Biochemist: What are the sequences?

Structural biologist: The target is a YdhG-like domain-containing protein from Bacteroidota: MAKKAASKAAKTVKKSIQKPAKKTAKKVAAKTTKVSNKDINDTPKVNVFLKDLKHPLKPELEALRSIIMNANSKLSERIKWNAPSFFYKEDMAAFNMRSQTYILIVFIFYNGAMIDDNTGLLEGDYKDRRLAKFFSMEDVLAKKATLEKVVNQWVRLIEQ

The starting binder is a nanobody, numbered sequentially along its chain: QVQLQESGGGLVQPGGSLRLSCAASGLIDSIEVMGWFRQAPGKEREFVAMIRWKSSGADYADSVKGRFTISRDNGKNTVYLQMDSLKPEDTAVYYCAAIHLDPGKRYVPNFEISWGQGTQVTVSS

Modelled complex:
């Protein structure tokens, strides 16, 4: 009834208020973030994170990080989503290290943009993201050139 | 900054065996993976085997699984390739490779591959 609906609406309104407040806070935070140190390359924090990382495919992850950062000098890196992440004006990609048998990179796309790499490096059917998996150092080497192309195509999309 | 010296190639009959060695020197603490590639005349260089340097694990090309074994001796900074049941199709120059992360410019480690000069393996009747 009204009090139970107000209590449910307060929890749903907490979600809805948090969503509108989060959107409003995101607008303010995005403006603030654009002038803060968080919009600046944070390689030292990524180095500390990786030094402490325990993962069987850590060498592959570090190779992938190097490949990505060297593919385009406009990219910056930071820790976001509790993982090494890469950005240029917008978030480009982040590692997901949940699997112990492969390294996952999640690429993020904006405004309906997408990349179609005819090698199958990018997987998935999400509207705004794609997945790239790497199972070994040999797999990293085999996919390096395609990964570099994807990074540079992404930067071009953001600059449009 | 990593130097690699291969040895152990030669001429062998089909069904025979050879053992390749590759000793690493220089900035060896940066090595993460070592391995072997090969190049037959008129073909591109292809992967043969890799071994993790700081943990367990090895990977093989399908064409050599069950016949070739990669191993390491970290005390000698050396990787080995034991090649058994050799076939004429295994004839190639075999290259040692070291995959390493050197101290990078501006704090990002550099991903680098160092190559040996190659050793000839010939399998002929």
């Amino acid at each position: 009834m009204a009090k139970k609906a107000a209590s449910k609406a307060a929890k749903t309104v907490k979600k809805s208020i948090q969503k509108p407040a989060k959107k409003t806070a995101k607008k303010v935070a995005a403006k603030t973030t654009k002038v803060s140190n968080k919009d600046i390359n944070d390689t030292p924090k990524v180095n500390v994170f990786l030094k402490d990382l325990k993962h069987p495919l850590k060498p592959e992850l570090e190779a992938l990080r190097s490949i990505i950062m060297n593919a385009n000098s406009k990219l910056s890196e930071r820790i976001k989503w509790n993982a090494p992440s890469f950005f240029y004006k917008e978030d480009m990609a982040a590692f997901n290290m949940r699997s112990q048998t492969y390294i996952l990179i999640v690429f993020i796309f904006y405004n309906g943009a997408m990349i179609d790499d005819n090698t199958g490096l990018l997987e998935g059917d999400y509207k705004d993201r794609r997945l790239a998996k790497f199972f070994s150092m040999e797999d990293v080497l085999a996919k390096k050139a395609t990964l570099e192309k994807v990074v540079n195509q992404w930067v071009r999309l953001i600059e449009q | 900054q990593v130097q690699l010296q291969e040895s152990g190639g030669g001429l062998v009959q089909p069904g025979g065996s050879l053992r390749l060695s590759c000793a690493a020197s220089g900035l060896i603490d940066s090595i993460e993976v070592m391995g072997w590639f090969r190049q037959a005349p008129g073909k591109e260089r292809e992967f043969v085997a890799m071994i993790r340097w700081k943990s367990s694990g090895a990977d093989y090309a399908d064409s050599v699984k069950g016949r070739f074994t990669i191993s390491r001796d970290n005390g000698k900074n050396t990787v080995y390739l034991q090649m058994d049941s050799l076939k004429p199709e295994d004839t190639a120059v075999y290259y040692c490779a070291a995959i390493h992360l050197d101290p990078g410019k501006r704090y990002v480690p550099n991903f680098e591959i160092s190559w040996g000069q190659g050793t000839q393996v010939t399998v002929s009747s």

Biochemist: And the site?

Structural biologist: It is mostly helical. The nanobody's CDR3 runs across the target's Asn47, Glu62, Ala63, Ser66, Ile67, Met69 and Leu141, while CDR1 and CDR2 meet Pro59, Glu60 and Met137. Every structure and outcome here is computed, with nothing measured at the bench.

Biochemist: How does binding compare after changing the binder's tyrosine 107 to glycine?

Structural biologist: It is predicted to be far better. This CDR3 tyrosine hydrogen-bonds through its backbone to the target's Asn47, whereas glycine only grazes Thr43 and Asn47. Elsewhere, binder Arg52 gains a hydrogen bond to the target's Pro56 backbone, and binder Phe111 reaches Met137. Losing the ring may let the loop settle. This becomes the parent, the best design so far, on which further changes are made.

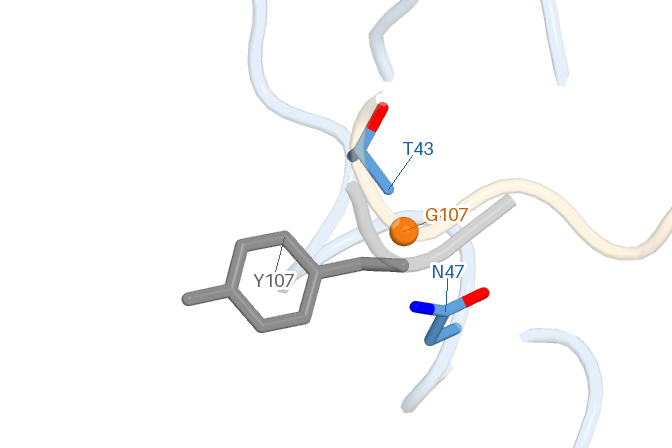
Tyrosine 107 to glycine near Thr43 and Asn47, with the old side chain gray, the new residue orange and the target blue. Here and below, any dashes link polar atoms that lie close in one sampled model; the text counts only contacts that most of the models share.

Biochemist: What is the effect of valine 108 to aspartate, next door?

Structural biologist: Negative, and strongly so in the prediction. Valine rests against the target's Thr43 and Met69; with aspartate, no reliable pose emerges. A charge probably suits that greasy contact poorly. Valine stays.

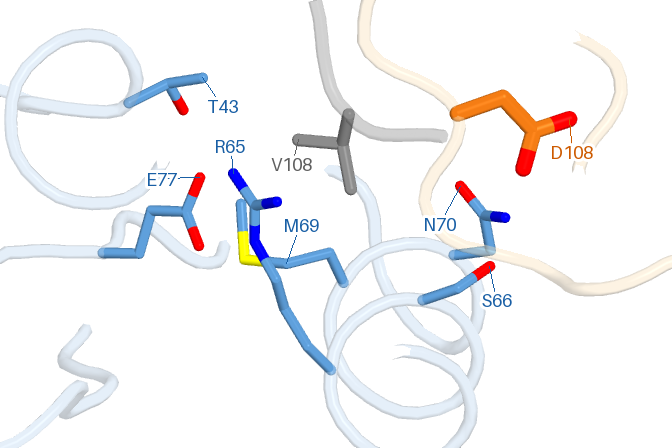
Valine 108 to aspartate, overlaid on the earlier pose near target Thr43 and Met69.

Biochemist: With glutamate 32 to arginine and isoleucine 99 to valine, would binding stay the same?

Structural biologist: No, it is expected to increase. In CDR1, glutamate lies against the target's Pro59, while arginine forms a salt bridge with Glu62. In CDR3, valine keeps isoleucine's contact with Met137. Binder Val108 gains target Arg65 and binder Asp59 nears the like-charged Glu60, while Met50 loses target Glu138 and Phe111 loses Met137. The salt bridge is a plausible cause, but the changes come together, so neither can take the credit. Both enter the parent.

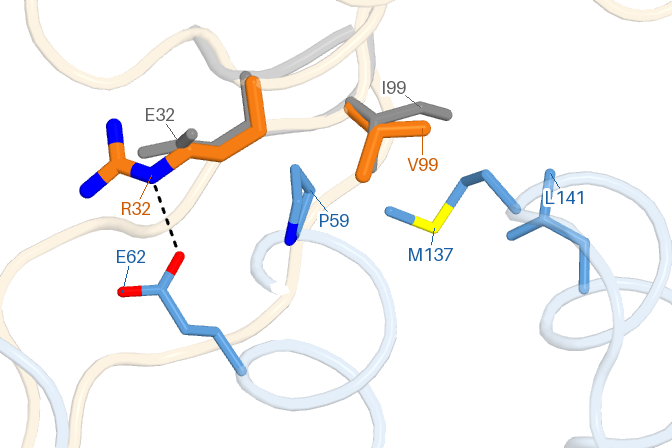
Glutamate 32 to arginine and isoleucine 99 to valine, with target Pro59, Glu62 and Met137.

Biochemist: How does phenylalanine 111 to leucine compare with that parent?

Structural biologist: Its modelled binding is better. Leucine keeps this CDR3 position's packing against target Ala63, Ile67 and Lys144, and its backbone hydrogen bond to Ser66. The Leu141 contact goes, as does binder Arg52's bond to Pro56. Those losses don't explain a gain, though an aliphatic side chain may fit between the helices more easily than a rigid ring. Leucine is carried forward.

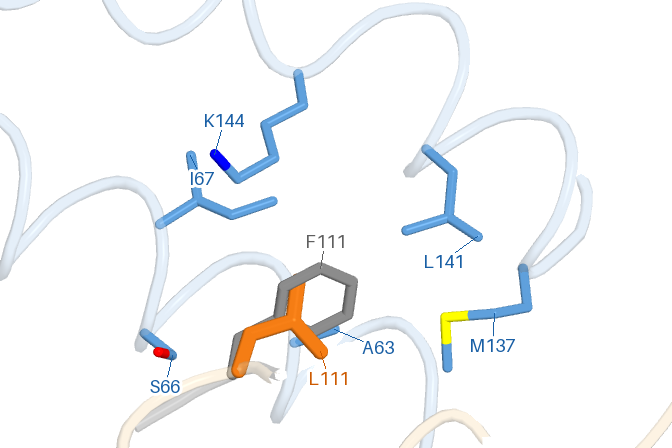
Phenylalanine 111 to leucine among target Ala63, Ser66, Ile67, Leu141 and Lys144.

Biochemist: What is the effect of aspartate 59 to valine, in CDR2?

Structural biologist: Neutral, by prediction. Aspartate touches the target's Ser136 and sits near Glu60. Valine removes that pairing of like charges but scarcely reaches Ser136, and binder Arg32 picks up the target's Pro59. The gains and losses may cancel. The parent keeps aspartate.

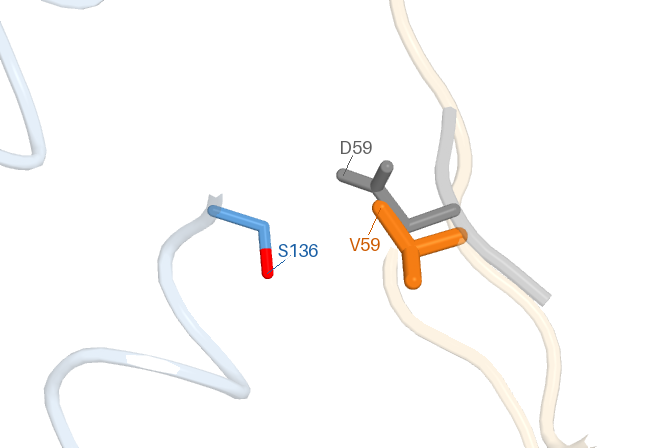
Aspartate 59 to valine beside target Ser136.

Biochemist: Would binding hold steady with leucine 101 to asparagine plus asparagine 110 to valine?

Structural biologist: No, it is predicted to fall. In CDR3, leucine's packing against target Glu62 and asparagine's hydrogen bond to Asn70 both fade to glancing contacts. Binder Val108 gains Thr43 and the Pro109 backbone bonds to Asn70, apparently without compensating. This variant alone can't apportion the blame, and neither change is kept.

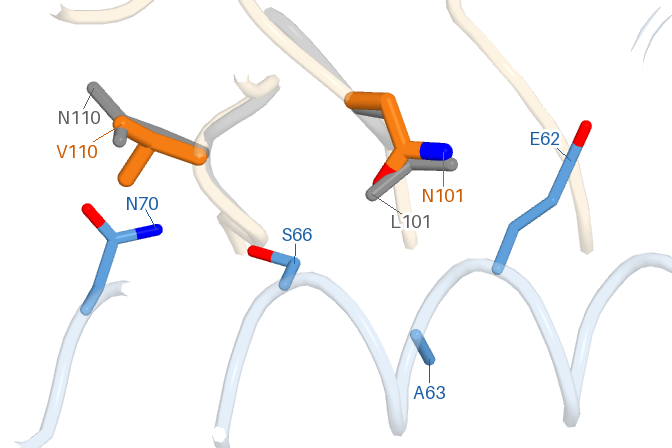
Leucine 101 to asparagine and asparagine 110 to valine, near target Glu62, Ser66 and Asn70.

Biochemist: How does the binder fare with leucine 111 to methionine?

Structural biologist: Comparably, in the model. Methionine retains the contacts with target Ala63, Ile67, Lys144 and Ser66, and adds Leu141. The pocket seems to accept either aliphatic side chain, so leucine stays.

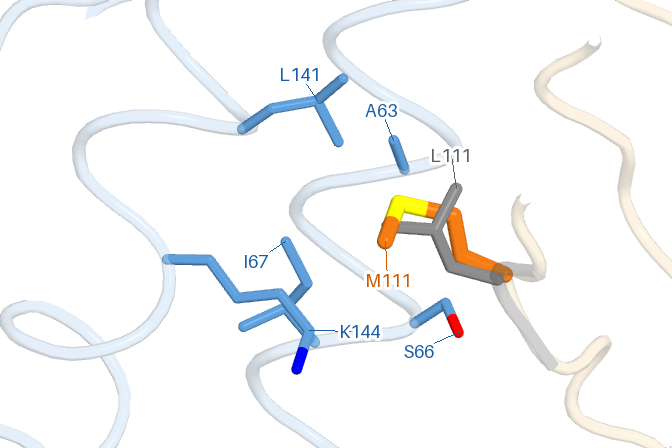
Leucine 111 to methionine among target Ala63, Ile67, Leu141 and Lys144.

Biochemist: And the effect of leucine 101 to isoleucine?

Structural biologist: Negative, as computed. Isoleucine still lies against the target's Glu62 and also reaches Ala63, so the contacts don't account for the drop. Branching closer to the backbone may suit the loop less well. The parent is unchanged.

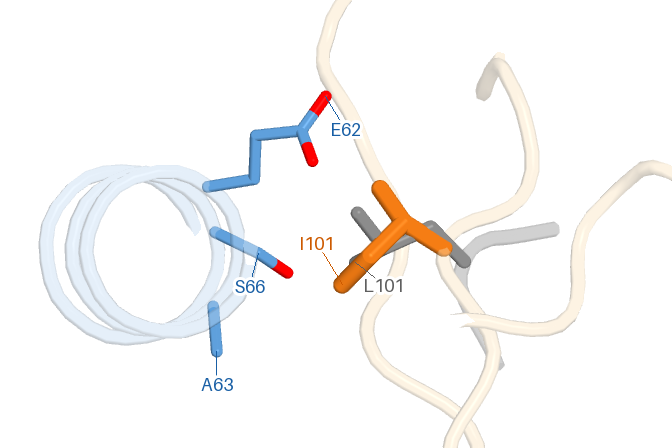
Leucine 101 to isoleucine beside target Glu62 and Ala63.

Biochemist: If leucine 111 to glutamate were the only difference, would binding be the same?

Structural biologist: No, predicted binding drops sharply, and the binder can't be placed with confidence. Leucine nestles against the target's Ala63, Ile67 and Lys144. Burying a carboxylate there would probably cost too much lost hydration, even with a lysine nearby. We keep leucine.

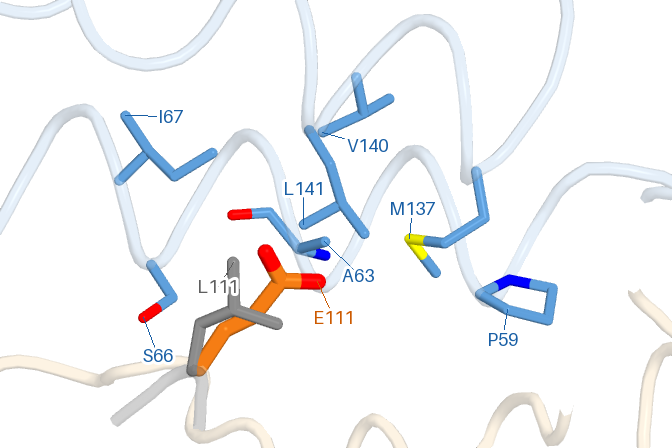
Leucine 111 to glutamate, overlaid on the earlier pose near target Ala63, Ile67 and Leu141.

Biochemist: How does proline 109 to glycine, also in CDR3, compare?

Structural biologist: It is expected to bind about as well. Proline's backbone hydrogen-bonds to the target's Ser66; glycine keeps that bond and adds another to Asn70. The position seems to work through its main chain, with little need for the ring. Proline remains.

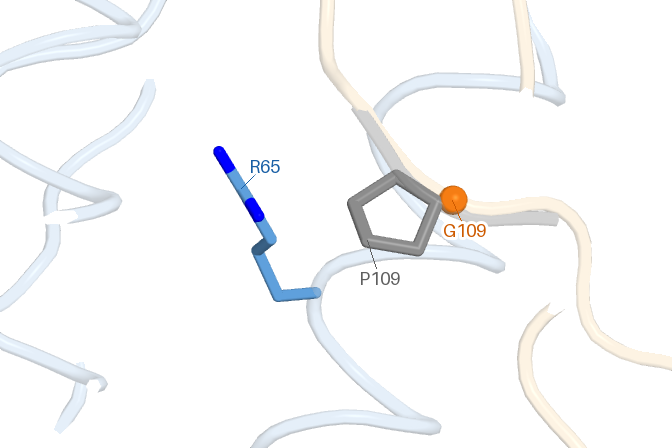
Proline 109 to glycine near target Arg65.

Biochemist: What does leucine 101 to asparagine do by itself?

Structural biologist: The predicted effect is strongly negative. Leucine's packing on target Glu62 all but vanishes, although binder Arg52 regains its bond to the Pro56 backbone. So this change suffices to hurt, without the one at 110. Taken with isoleucine, it suggests that both leucine's nonpolar surface and its shape matter. The parent stands.

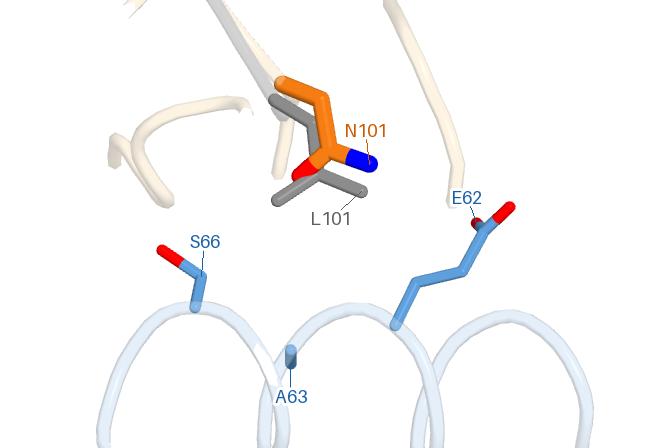
Leucine 101 to asparagine near target Glu62, Ala63 and Ser66.

Biochemist: Would arginine 52 to tryptophan, in CDR2, leave binding as it is?

Structural biologist: No, the model has it decreasing. Arginine lies on the target's Pro59 and makes a salt bridge with Glu60. Tryptophan packs against Leu57 and Glu60 instead, with a hydrogen bond replacing the bridge. Binder Asp59 bonds to Ser136 and is no longer close to Glu60. The bulky ring may fit poorly, having lost Pro59. Arginine stays.

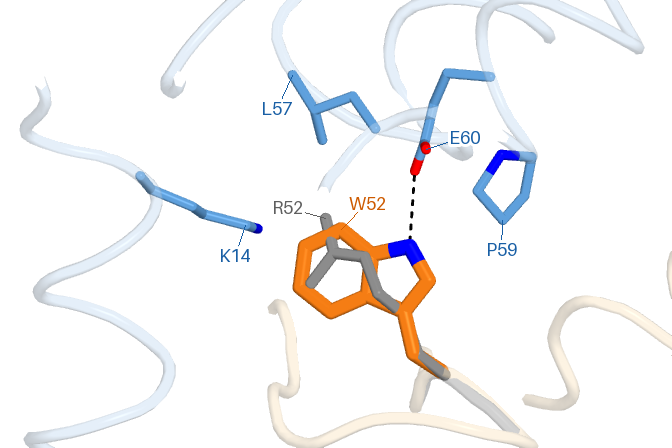
Arginine 52 to tryptophan near target Leu57, Pro59 and Glu60, with the old binder overlaid on the new pose.

Biochemist: How does arginine 52 to tyrosine compare?

Structural biologist: Predicted binding is similar to the parent's. Tyrosine keeps the target's Pro59 contact, and both packs against and hydrogen-bonds to Glu60. A positive charge therefore looks dispensable if those two residues stay engaged. With no gain, it isn't adopted.

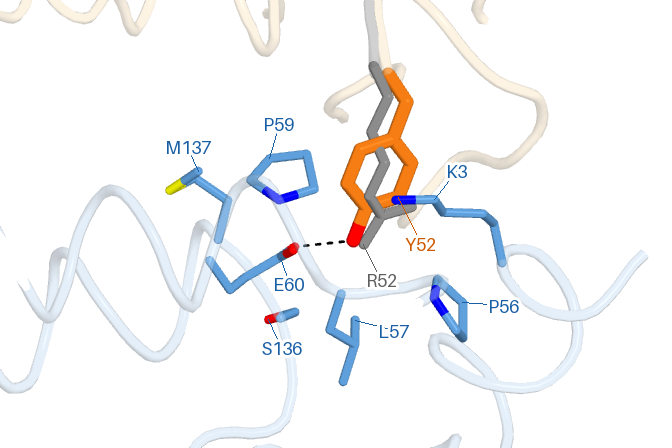
Arginine 52 to tyrosine beside target Pro59 and Glu60.

Biochemist: Serine 55 to glycine?

Structural biologist: Neutral, in the prediction. This CDR2 serine only brushes the target's Pro56, and glycine makes no lasting contact, so there seems little to lose. Serine is retained.

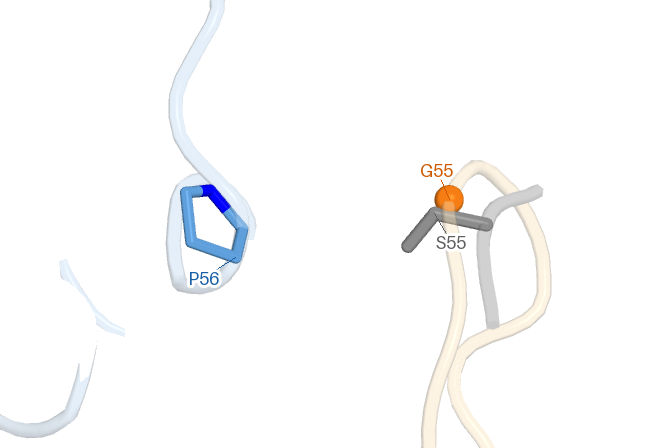
Serine 55 to glycine near target Pro56.

Biochemist: Would binding stay the same with serine 55 to leucine?

Structural biologist: Yes, it is expected to. Leucine packs against the target's Pro59, where serine merely skims Pro56, but this probably peripheral contact brings no clear benefit. Serine stays again.

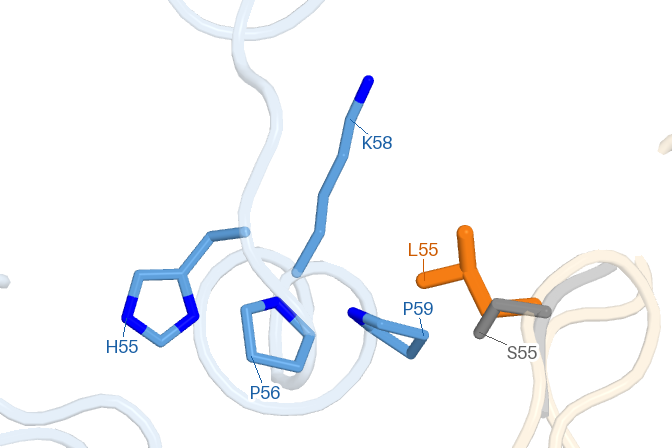
Serine 55 to leucine near target Pro56 and Pro59.

Biochemist: How does arginine 106 to phenylalanine with leucine 111 to glutamate compare?

Structural biologist: It is predicted to bind far worse, with no trustworthy pose. In the parent, CDR3's Arg106 lightly touches target Thr43, Met69, Ser73 and Leu75, while Leu111 fills its pocket. Glutamate alone does similar damage, so we learn little about phenylalanine. Both are dropped.

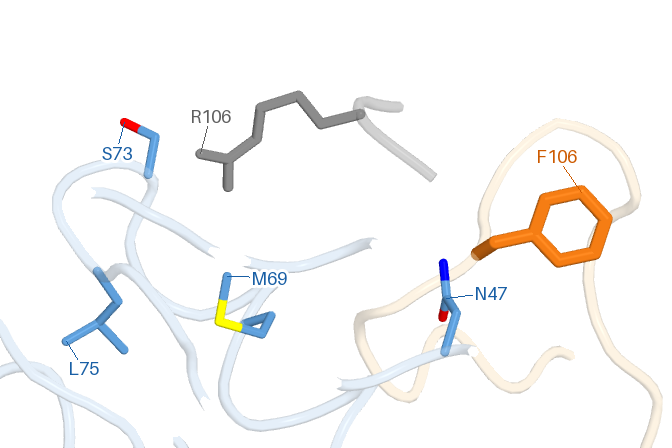
Arginine 106 to phenylalanine, overlaid on the earlier pose near target Met69, Ser73 and Leu75.

Biochemist: What is the effect of methionine 50 to tyrosine, in CDR2?

Structural biologist: Neutral, as modelled. Both residues lie against the target's Met137 and Glu138. Tyrosine also reaches Leu141, and binder Pro109 gains a backbone bond to Asn70. There appears to be room for a ring but no reward for it, so methionine stays.

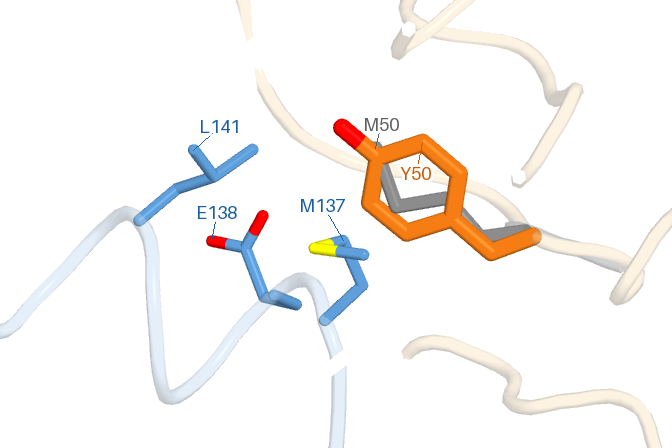
Methionine 50 to tyrosine against target Met137, Glu138 and Leu141.

Biochemist: With arginine 52 to lysine and arginine 106 to lysine, would binding be unchanged?

Structural biologist: Yes, roughly, by prediction. Lys52 preserves the salt bridge to target Glu60 and the Pro59 contact, adding Leu57. Lys106 grazes only Thr43, but arginine's contacts there are faint anyway. The pair looks conservative, and neither is carried forward.

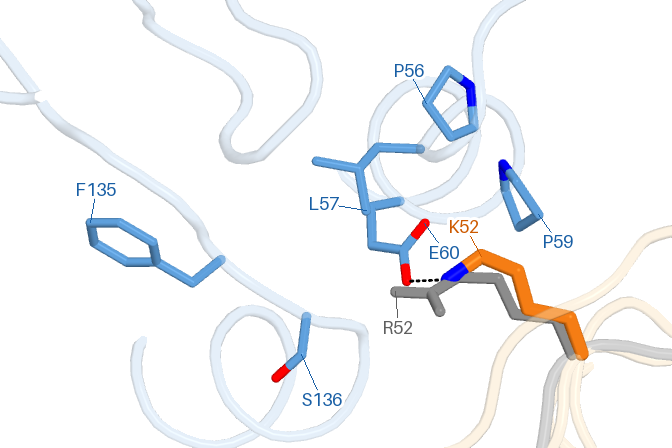
Arginine 52 to lysine near target Leu57, Pro59 and Glu60.

Biochemist: Which design is best overall?

Structural biologist: The one combining tyrosine 107 to glycine, glutamate 32 to arginine, isoleucine 99 to valine and phenylalanine 111 to leucine. It is predicted to bind far better than the start, with a confidently modelled interface: QVQLQESGGGLVQPGGSLRLSCAASGLIDSIRVMGWFRQAPGKEREFVAMIRWKSSGADYADSVKGRFTISRDNGKNTVYLQMDSLKPEDTAVYYCAAVHLDPGKRGVPNLEISWGQGTQVTVSS

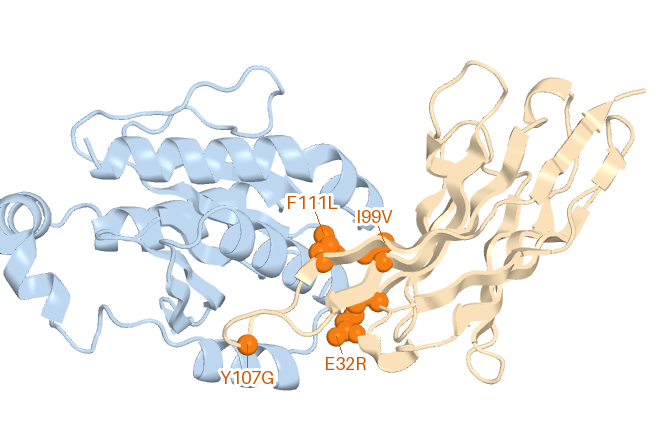
The final complex, with the target pale blue, the binder pale orange and the changed side chains as orange spheres.

Biochemist: So what does this target want from a binder?

Structural biologist: The predictions favor a close-fitting CDR3: leucine or methionine at 111 against target Ala63, Ile67 and Lys144, leucine at 101 against Glu62, and valine at 108 against Met69. They prefer glycine to tyrosine at 107, where the final model shows a backbone bond to Asn47. The backbones of 109 and 111 hold target Ser66, and binder Asn110 bonds to Asn70.

Beyond that loop, they favor a residue at 52 that covers target Pro59 and bonds to Glu60, such as arginine or tyrosine. The best design also pairs Arg32 with target Glu62 and covers Met137 with Val33, Met50 and Val99, though the changes at 32 and 99 are only seen together. Positions 50, 55, 59 and 109 tolerate the substitutions tried, and extra contacts alone promise nothing. The predictions argue against tryptophan at 52, isoleucine or asparagine at 101, and acidic side chains at 108 or 111.